Client: The target is a bacterial DUF4365 domain-containing protein.

Target sequence: MRHQYSVTQTFQVAHHATRELCAWLWTRPETIDVHSVEDDPAYQKLDVDLLWSTEKASYQVEIKADRLGHRTGNLFFETISNKEKQTPGCFLYTSAHLFFYYFTESRKLYILPMPATRTWFLSRLDQFPERETTTPIPGGYYTTVGRLVSLALLCQEVKGLHIVTIPKGLVF

Starting minibinder: MLSPEEEEAERRARDREIFERGARYLLEFHADNPYLTPDIARRLVAAADAGDREEFRRVREEFAAKL

The two are predicted to dock like this:
């Protein structure tokens, strides 16, 4: 069961996660450039939050920050981002090459190759329990629908994923 | 067609923009991190202002090794 967060709290978590992951990527030896595009309308249409350029390739990256899910052993892959407006889930429609699923409490980042992870998810869709969560907004709520996906199963079956523990940005 | 000098100036201008972005992310996120010493911070900014790819990489890697 997921906690409800206000829309302001949700934005703050997502924004902090993006800044943290950009700072982490800038410490990687392969990095040439990291650029947050989360506020750029052109990239919002593509469901892309940051651009990461390396010596080998350039990547479009979508970020999902998950505040509490790591303790449950599950990821939550959104299939409907806003049920009341029927907005499709970003995981299903992102143009990103990499999906960064970041558990902010444990500081565990799952770097998921796309579309391979989406293809795997859809091939097993009926095995994943569906859940709804709500986010308070002025005058009401919006509802997100998604599937609970076992971390253990994902790691066992999705080839090419990577797991990183993100160092703390504040030490003392 | 750009001359070699003009091509180098354009590369440096692009690198200044890129490294300013990188320095900003590191300095802002690690503002209270004691491993981001005043020396490392000064050198990151100086390398970014110069568009100095090799120096920016060296200082960045020195900082990253402390994390």
């Amino acid at each position: 069961m997921r906690h409800q967060y206000s829309v302001t709290q949700t934005f703050q978590v997502a924004h902090h996660a993006t800044r943290e992951l950009c700072a982490w990527l800038w410490t990687r030896p392969e990095t040439i450039d990291v650029h947050s595009v989360e506020d750029d309308p052109a990239y919002q249409k593509l469901d892309v939050d940051l651009l990461w350029s390396t010596e080998k390739a350039s990547y479009q990256v979508e970020i999902k920050a998950d505040r509490l899910g790591h303790r449950t052993g599950n990821l939550f892959f959104e299939t409907i981002s806003n049920k009341e407006k029927q907005t499709p889930g970003c995981f299903l429609y992102t143009s990103a090459h990499l999906f960064f699923y970041y558990f902010t409490e444990s500081r565990k980042l799952y770097i998921l190759p796309m579309p391979a992870t989406r293809t795997w998810f859809l091939s097993r869709l009926d095995q994943f329990p569906e859940r709804e969560t709500t986010t308070p907004i002025p005058g009401g709520y919006y509802t997100t629908v998604g599937r609970l996906v076992s971390l253990a199963l994902l790691c066992q079956e999705v080839k090419g994923l990577h797991i990183v523990t993100i160092p703390k940005g504040l030490v003392f | 067609m750009l001359s070699p000098e003009e091509e180098e100036a354009e590369r440096r201008a692009r690198d200044r923009e890129i490294f300013e972005r990188g320095a900003r992310y590191l300095l802002e996120f690690h503002a209270d991190n004691p491993y981001l010493t005043p020396d490392i911070a000064r050198r990151l900014v100086a390398a970014a202002d110069a568009g100095d790819r090799e120096e920016f990489r060296r200082v960045r890697e020195e900082f990253a090794a402390k994390l």

Consultant: All the structures and outcomes here are a structural model's predictions, plausible but not verified by measurement.

Client: What does R21->Y do in the binder's first helix?

Consultant: It is predicted to bind far worse. R21 forms a salt bridge with target D33, hydrogen-bonds to the backbone of target V34 and rests against target H35. With tyrosine, the binder cannot be placed reliably, probably because a neutral ring cannot replace arginine's charge and reach. R21 stays.

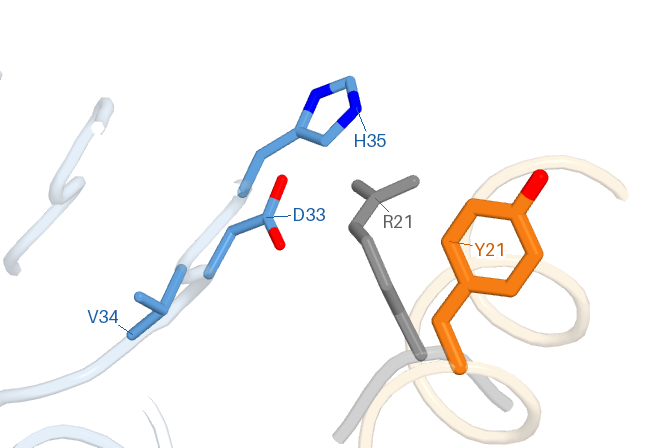
R21->Y laid onto the earlier design's pose, with the old side chain gray, the new one orange and target D33, V34 and H35 blue. Each close-up shows one of several predicted models, with close polar atoms joined by dashes; some don't hold up in repeat predictions, and the text doesn't count them.

Client: What about E20->Q + F29->Y in the same helix?

Consultant: Predicted binding is improved, making this the best design so far, and both edits carry forward. Binder position 20 has no lasting target contact either way. Y29 keeps phenylalanine's contacts with target E20 and A23, loses target H16, and adds hydrogen bonds to target E20 and R107. The new hydroxyl is a plausible cause, but this trial cannot separate the edits.

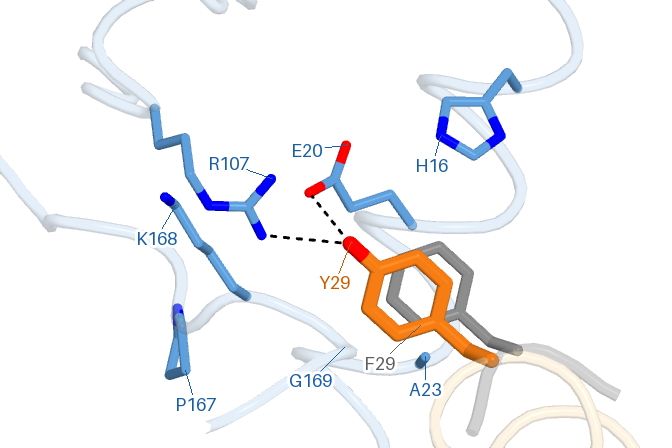
F29->Y with target H16, E20, A23 and R107.

Client: And E28->Y + R60->Q?

Consultant: The pair ranks far lower and is dropped. E28, in the first helix, makes a salt bridge with target R19. R60, in the third, lies against target W26 and hydrogen-bonds to the target backbone at W26, R28 and T31. The variant has no dependable binding arrangement, and either edit could be responsible.

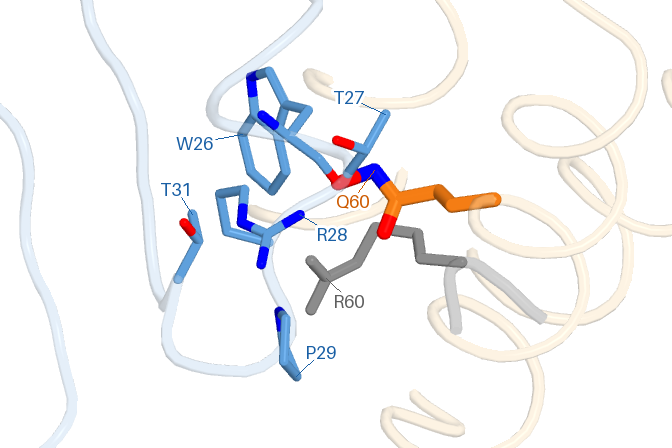
R60->Q with target W26, R28 and T31.

Client: How does P34->Y fare in the binder's loop?

Consultant: Predicted binding is reduced, so P34 stays. Proline's contact with target V171 gives way to a backbone hydrogen bond with target L170, and binder E28 loses its salt bridge. Proline's rigidity may hold the loop in a useful shape.

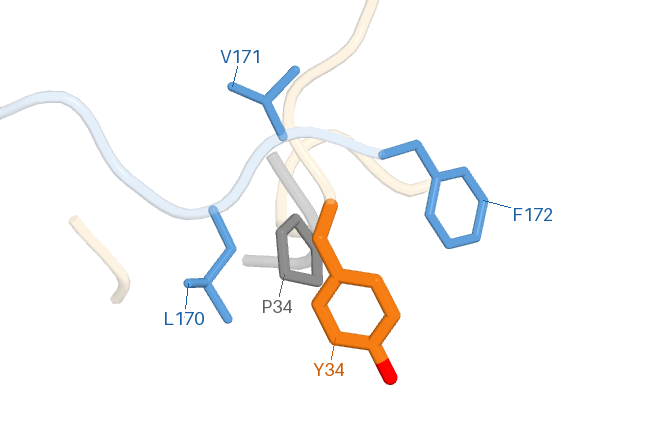
P34->Y with target L170, V171 and F172.

Client: What happens with L26->A?

Consultant: It is predicted to be strongly deleterious and is discarded. L26, in the first helix, nestles against target A23 and W26, whereas alanine yields no convincing complex. Shortening the side chain probably leaves a gap in this hydrophobic patch.

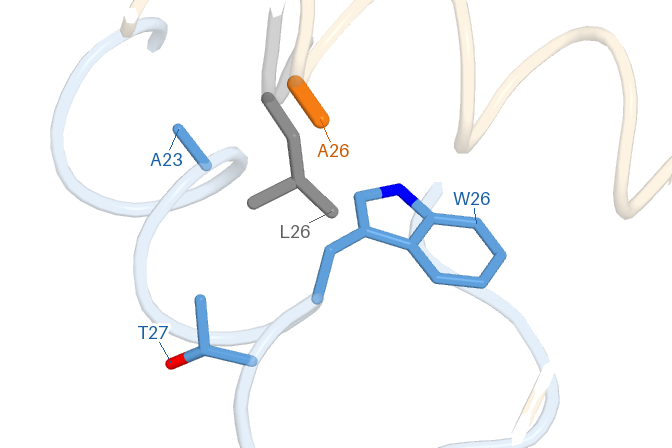
L26->A with target A23, W26 and T27.

Client: And Y29->S?

Consultant: It is predicted to bind worse, so Y29 remains. Serine gives up the hydrogen bonds to target E20 and R107 and the ring's contacts with target E20 and A23. It instead meets target F172 and makes a backbone hydrogen bond with target V171. It seems too short to span the site that tyrosine fills.

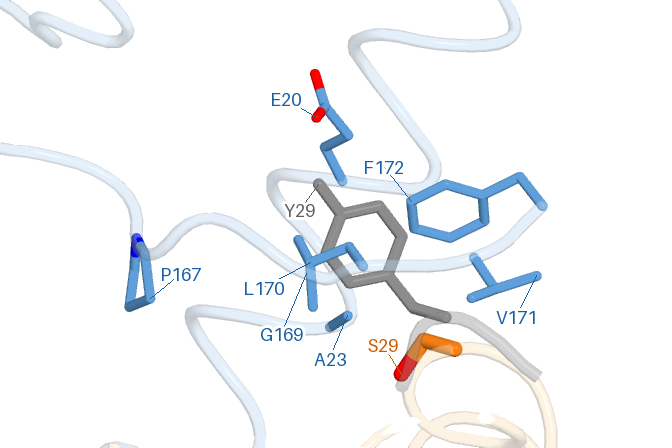
Y29->S with target E20, A23, V171 and F172.

Client: What does F19->L do in the first helix?

Consultant: Predicted binding is essentially unchanged, and the edit is not kept. F19 only grazes target I32, and leucine makes no persistent contact. Other contacts are both gained and lost, and the ring appears dispensable at this stage.

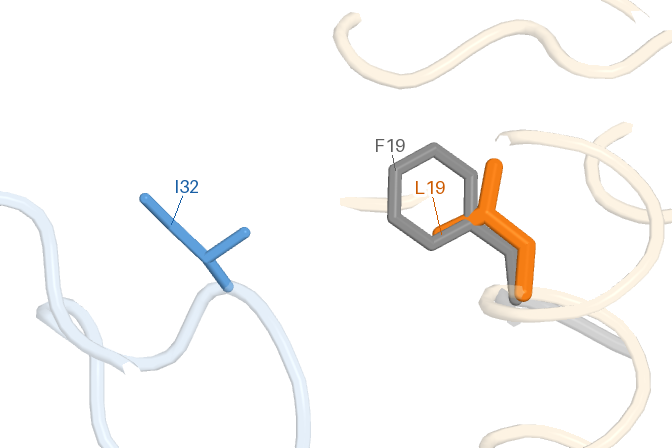
F19->L with target I32.

Client: How about D32->H + F56->L?

Consultant: Together they are predicted to bind far worse, and neither is kept. Binder D32, in the loop, only brushes target L170, while F56, in the third helix, sits against target W26. The variant has no reliable placement. Losing the contact between two aromatic rings could explain that, but the histidine may also contribute.

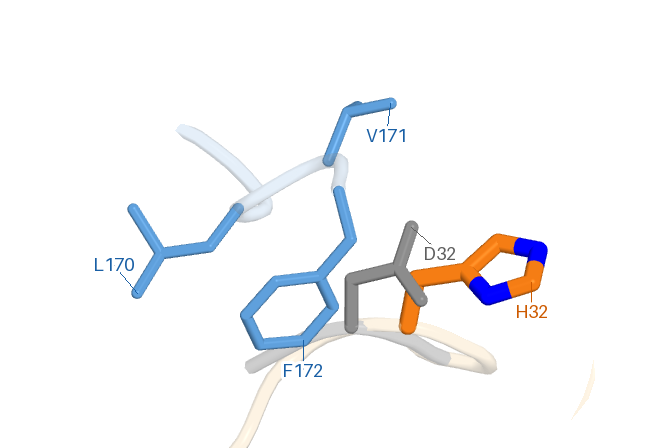
D32->H with target L170, V171 and F172.

Client: And F63->M in the third helix?

Consultant: It ranks far lower, so F63 stays. Phenylalanine only skims target T27, and methionine holds no steady contact, which hardly explains so large a drop. Farther away, binder R21 loses its hydrogen bond to target V34 and binder E28 loses its salt bridge, suggesting an indirect effect.

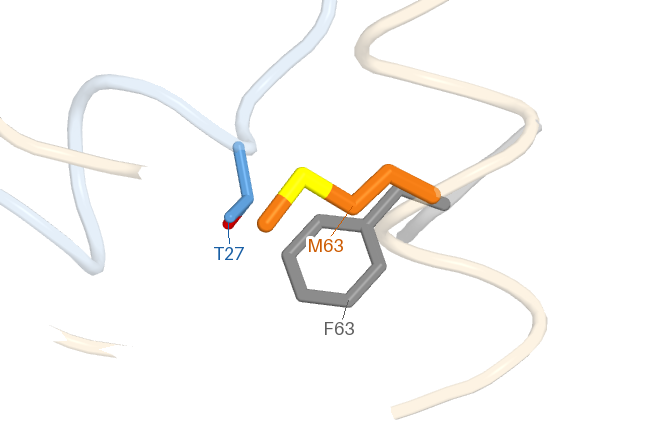
F63->M with target T27.

Client: What about F63->I?

Consultant: Predicted binding is again greatly reduced, and the edit is dropped. Isoleucine has no stable target contact, and binder E61 leaves target P29, although the binder's loop gains contacts with target L170 and V171. Since both replacements are hydrophobic, phenylalanine's particular shape may support the binder's own fold.

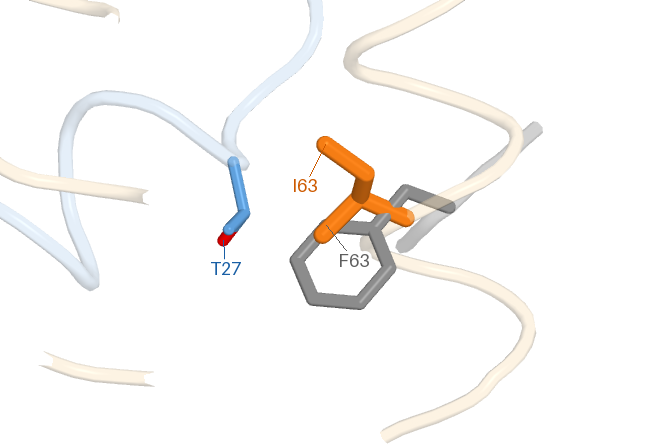
F63->I with target T27.

Client: How does E61->Q fare?

Consultant: It is predicted to be neutral and is not carried forward. Both side chains lean on target P29 from the third helix, so that contact apparently needs no negative charge.

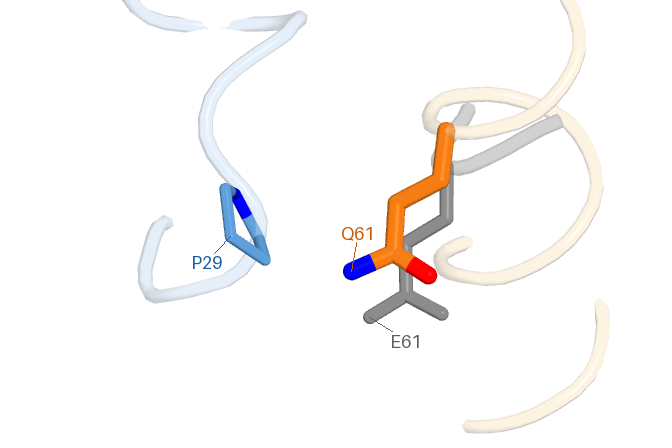
E61->Q with target P29.

Client: And R60->L?

Consultant: It is predicted to bind far worse, so R60 stays. Leucine's side chain cannot donate arginine's hydrogen bonds to the backbone of target W26, R28 and T31, and no trustworthy complex emerges. This site probably needs a long, positively charged donor, which also fits the earlier pair containing R60->Q.

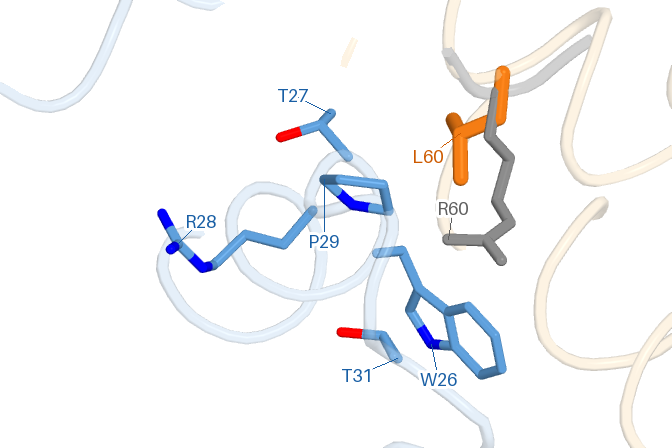
R60->L laid onto the earlier design's pose, with target W26, R28 and T31.

Client: What does D32->N do?

Consultant: It ranks about the same, and D32 is retained. Aspartate lightly touches target L170, and asparagine just reaches target L170 and V171. The charge seems unimportant here, though that does not show whether histidine is tolerated.

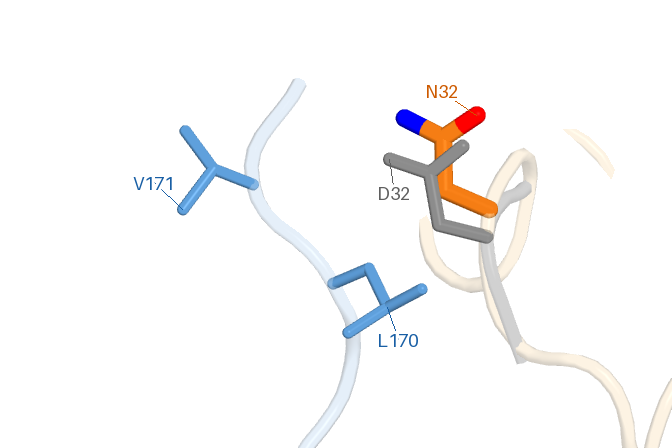
D32->N with target L170 and V171.

Client: What about H30->F, near the end of the first helix?

Consultant: It is predicted to be beneficial and joins the best design so far. Histidine hardly reaches target G169, whereas phenylalanine settles against both target T27 and G169. Neighbouring binder Y29 gains contact with target K168 and a hydrogen bond to the backbone of target P167, while binder Y25 bonds to the backbone of target S36. The larger, less polar ring probably fills the space between the target's helix and loop better.

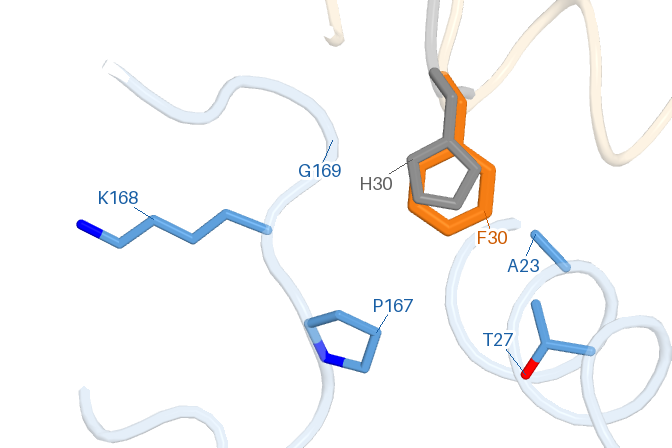
H30->F with target T27, P167, K168 and G169.

Client: And E28->L?

Consultant: It ranks lower than the best design so far, so E28 stays. Leucine loses the salt bridge to target R19 and finds no steady partner, while binder R60 loses its hydrogen bonds to target W26 and R28. An acidic side chain seems better suited to facing the target's arginine.

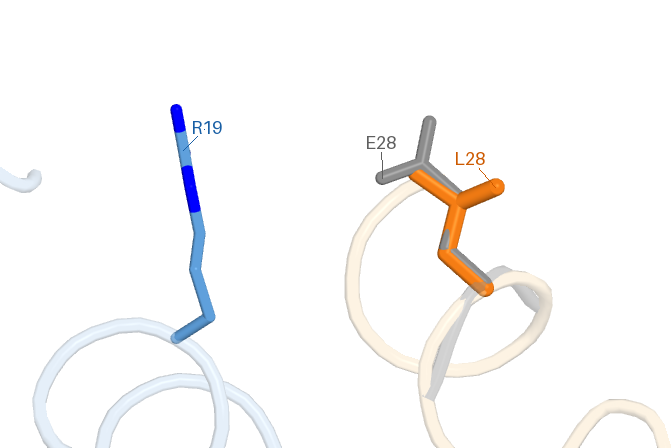
E28->L with target R19.

Client: How does E61->D fare?

Consultant: It is predicted to bind better and is kept. The shorter aspartate retains only a faint contact with target P29, but binder R57 and R60 both gain hydrogen bonds to that proline's backbone, and R60 also meets target T27. Binder N33 loses a backbone-to-backbone bond with target G169. Since glutamine is predicted to be neutral here, shortening the side chain may be what helps, letting the arginines approach.

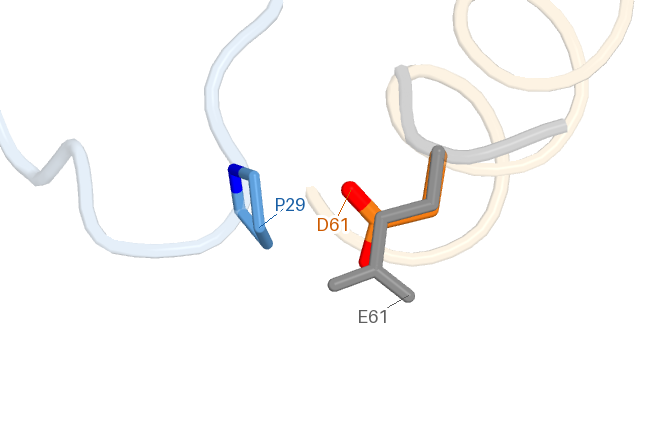
E61->D with target P29.

Client: Which design is best overall?

Consultant: The one carrying E20->Q + F29->Y + H30->F + E61->D. It ranks far higher than the start, and its interface is predicted with confidence.

Final sequence: MLSPEEEEAERRARDREIFQRGARYLLEYFADNPYLTPDIARRLVAAADAGDREEFRRVRDEFAAKL

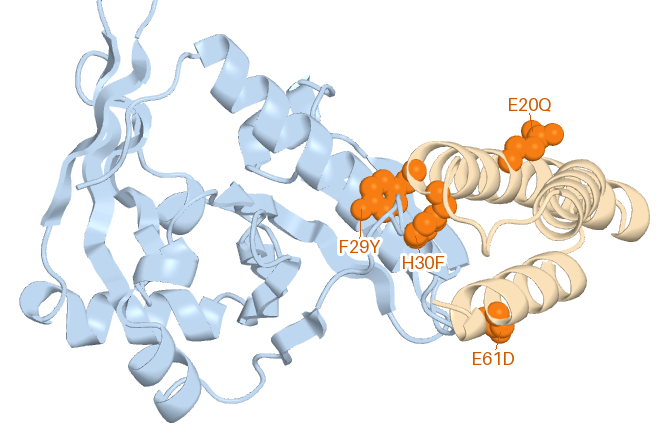
The whole final complex, with the target pale blue, the binder pale orange and side chains that differ from the start as orange spheres.

Client: So what does this target want from a binder?

Consultant: The predictions favor hydrophobic and aromatic side chains around target W26, supplied by binder I18, F19, Y25, L26 and F56. Charged binder residues flank this patch: R21 pairs with target D33, R60 bonds to the target backbone between W26 and T31, and glutamate is preferred at 28, although its salt bridge is not evident in the final complex.

They also favor aromatic rings at binder positions 29 and 30, with tyrosine reaching target E20 and R107 and phenylalanine against target T27 and G169, along with proline at binder position 34 and a short aspartate at 61. Binder positions 19 and 32 tolerate the conservative edits tried alone. The predictions argue against replacing binder R21 or R60, shrinking L26 or Y29, or exchanging F63 merely because it makes so little contact with the target.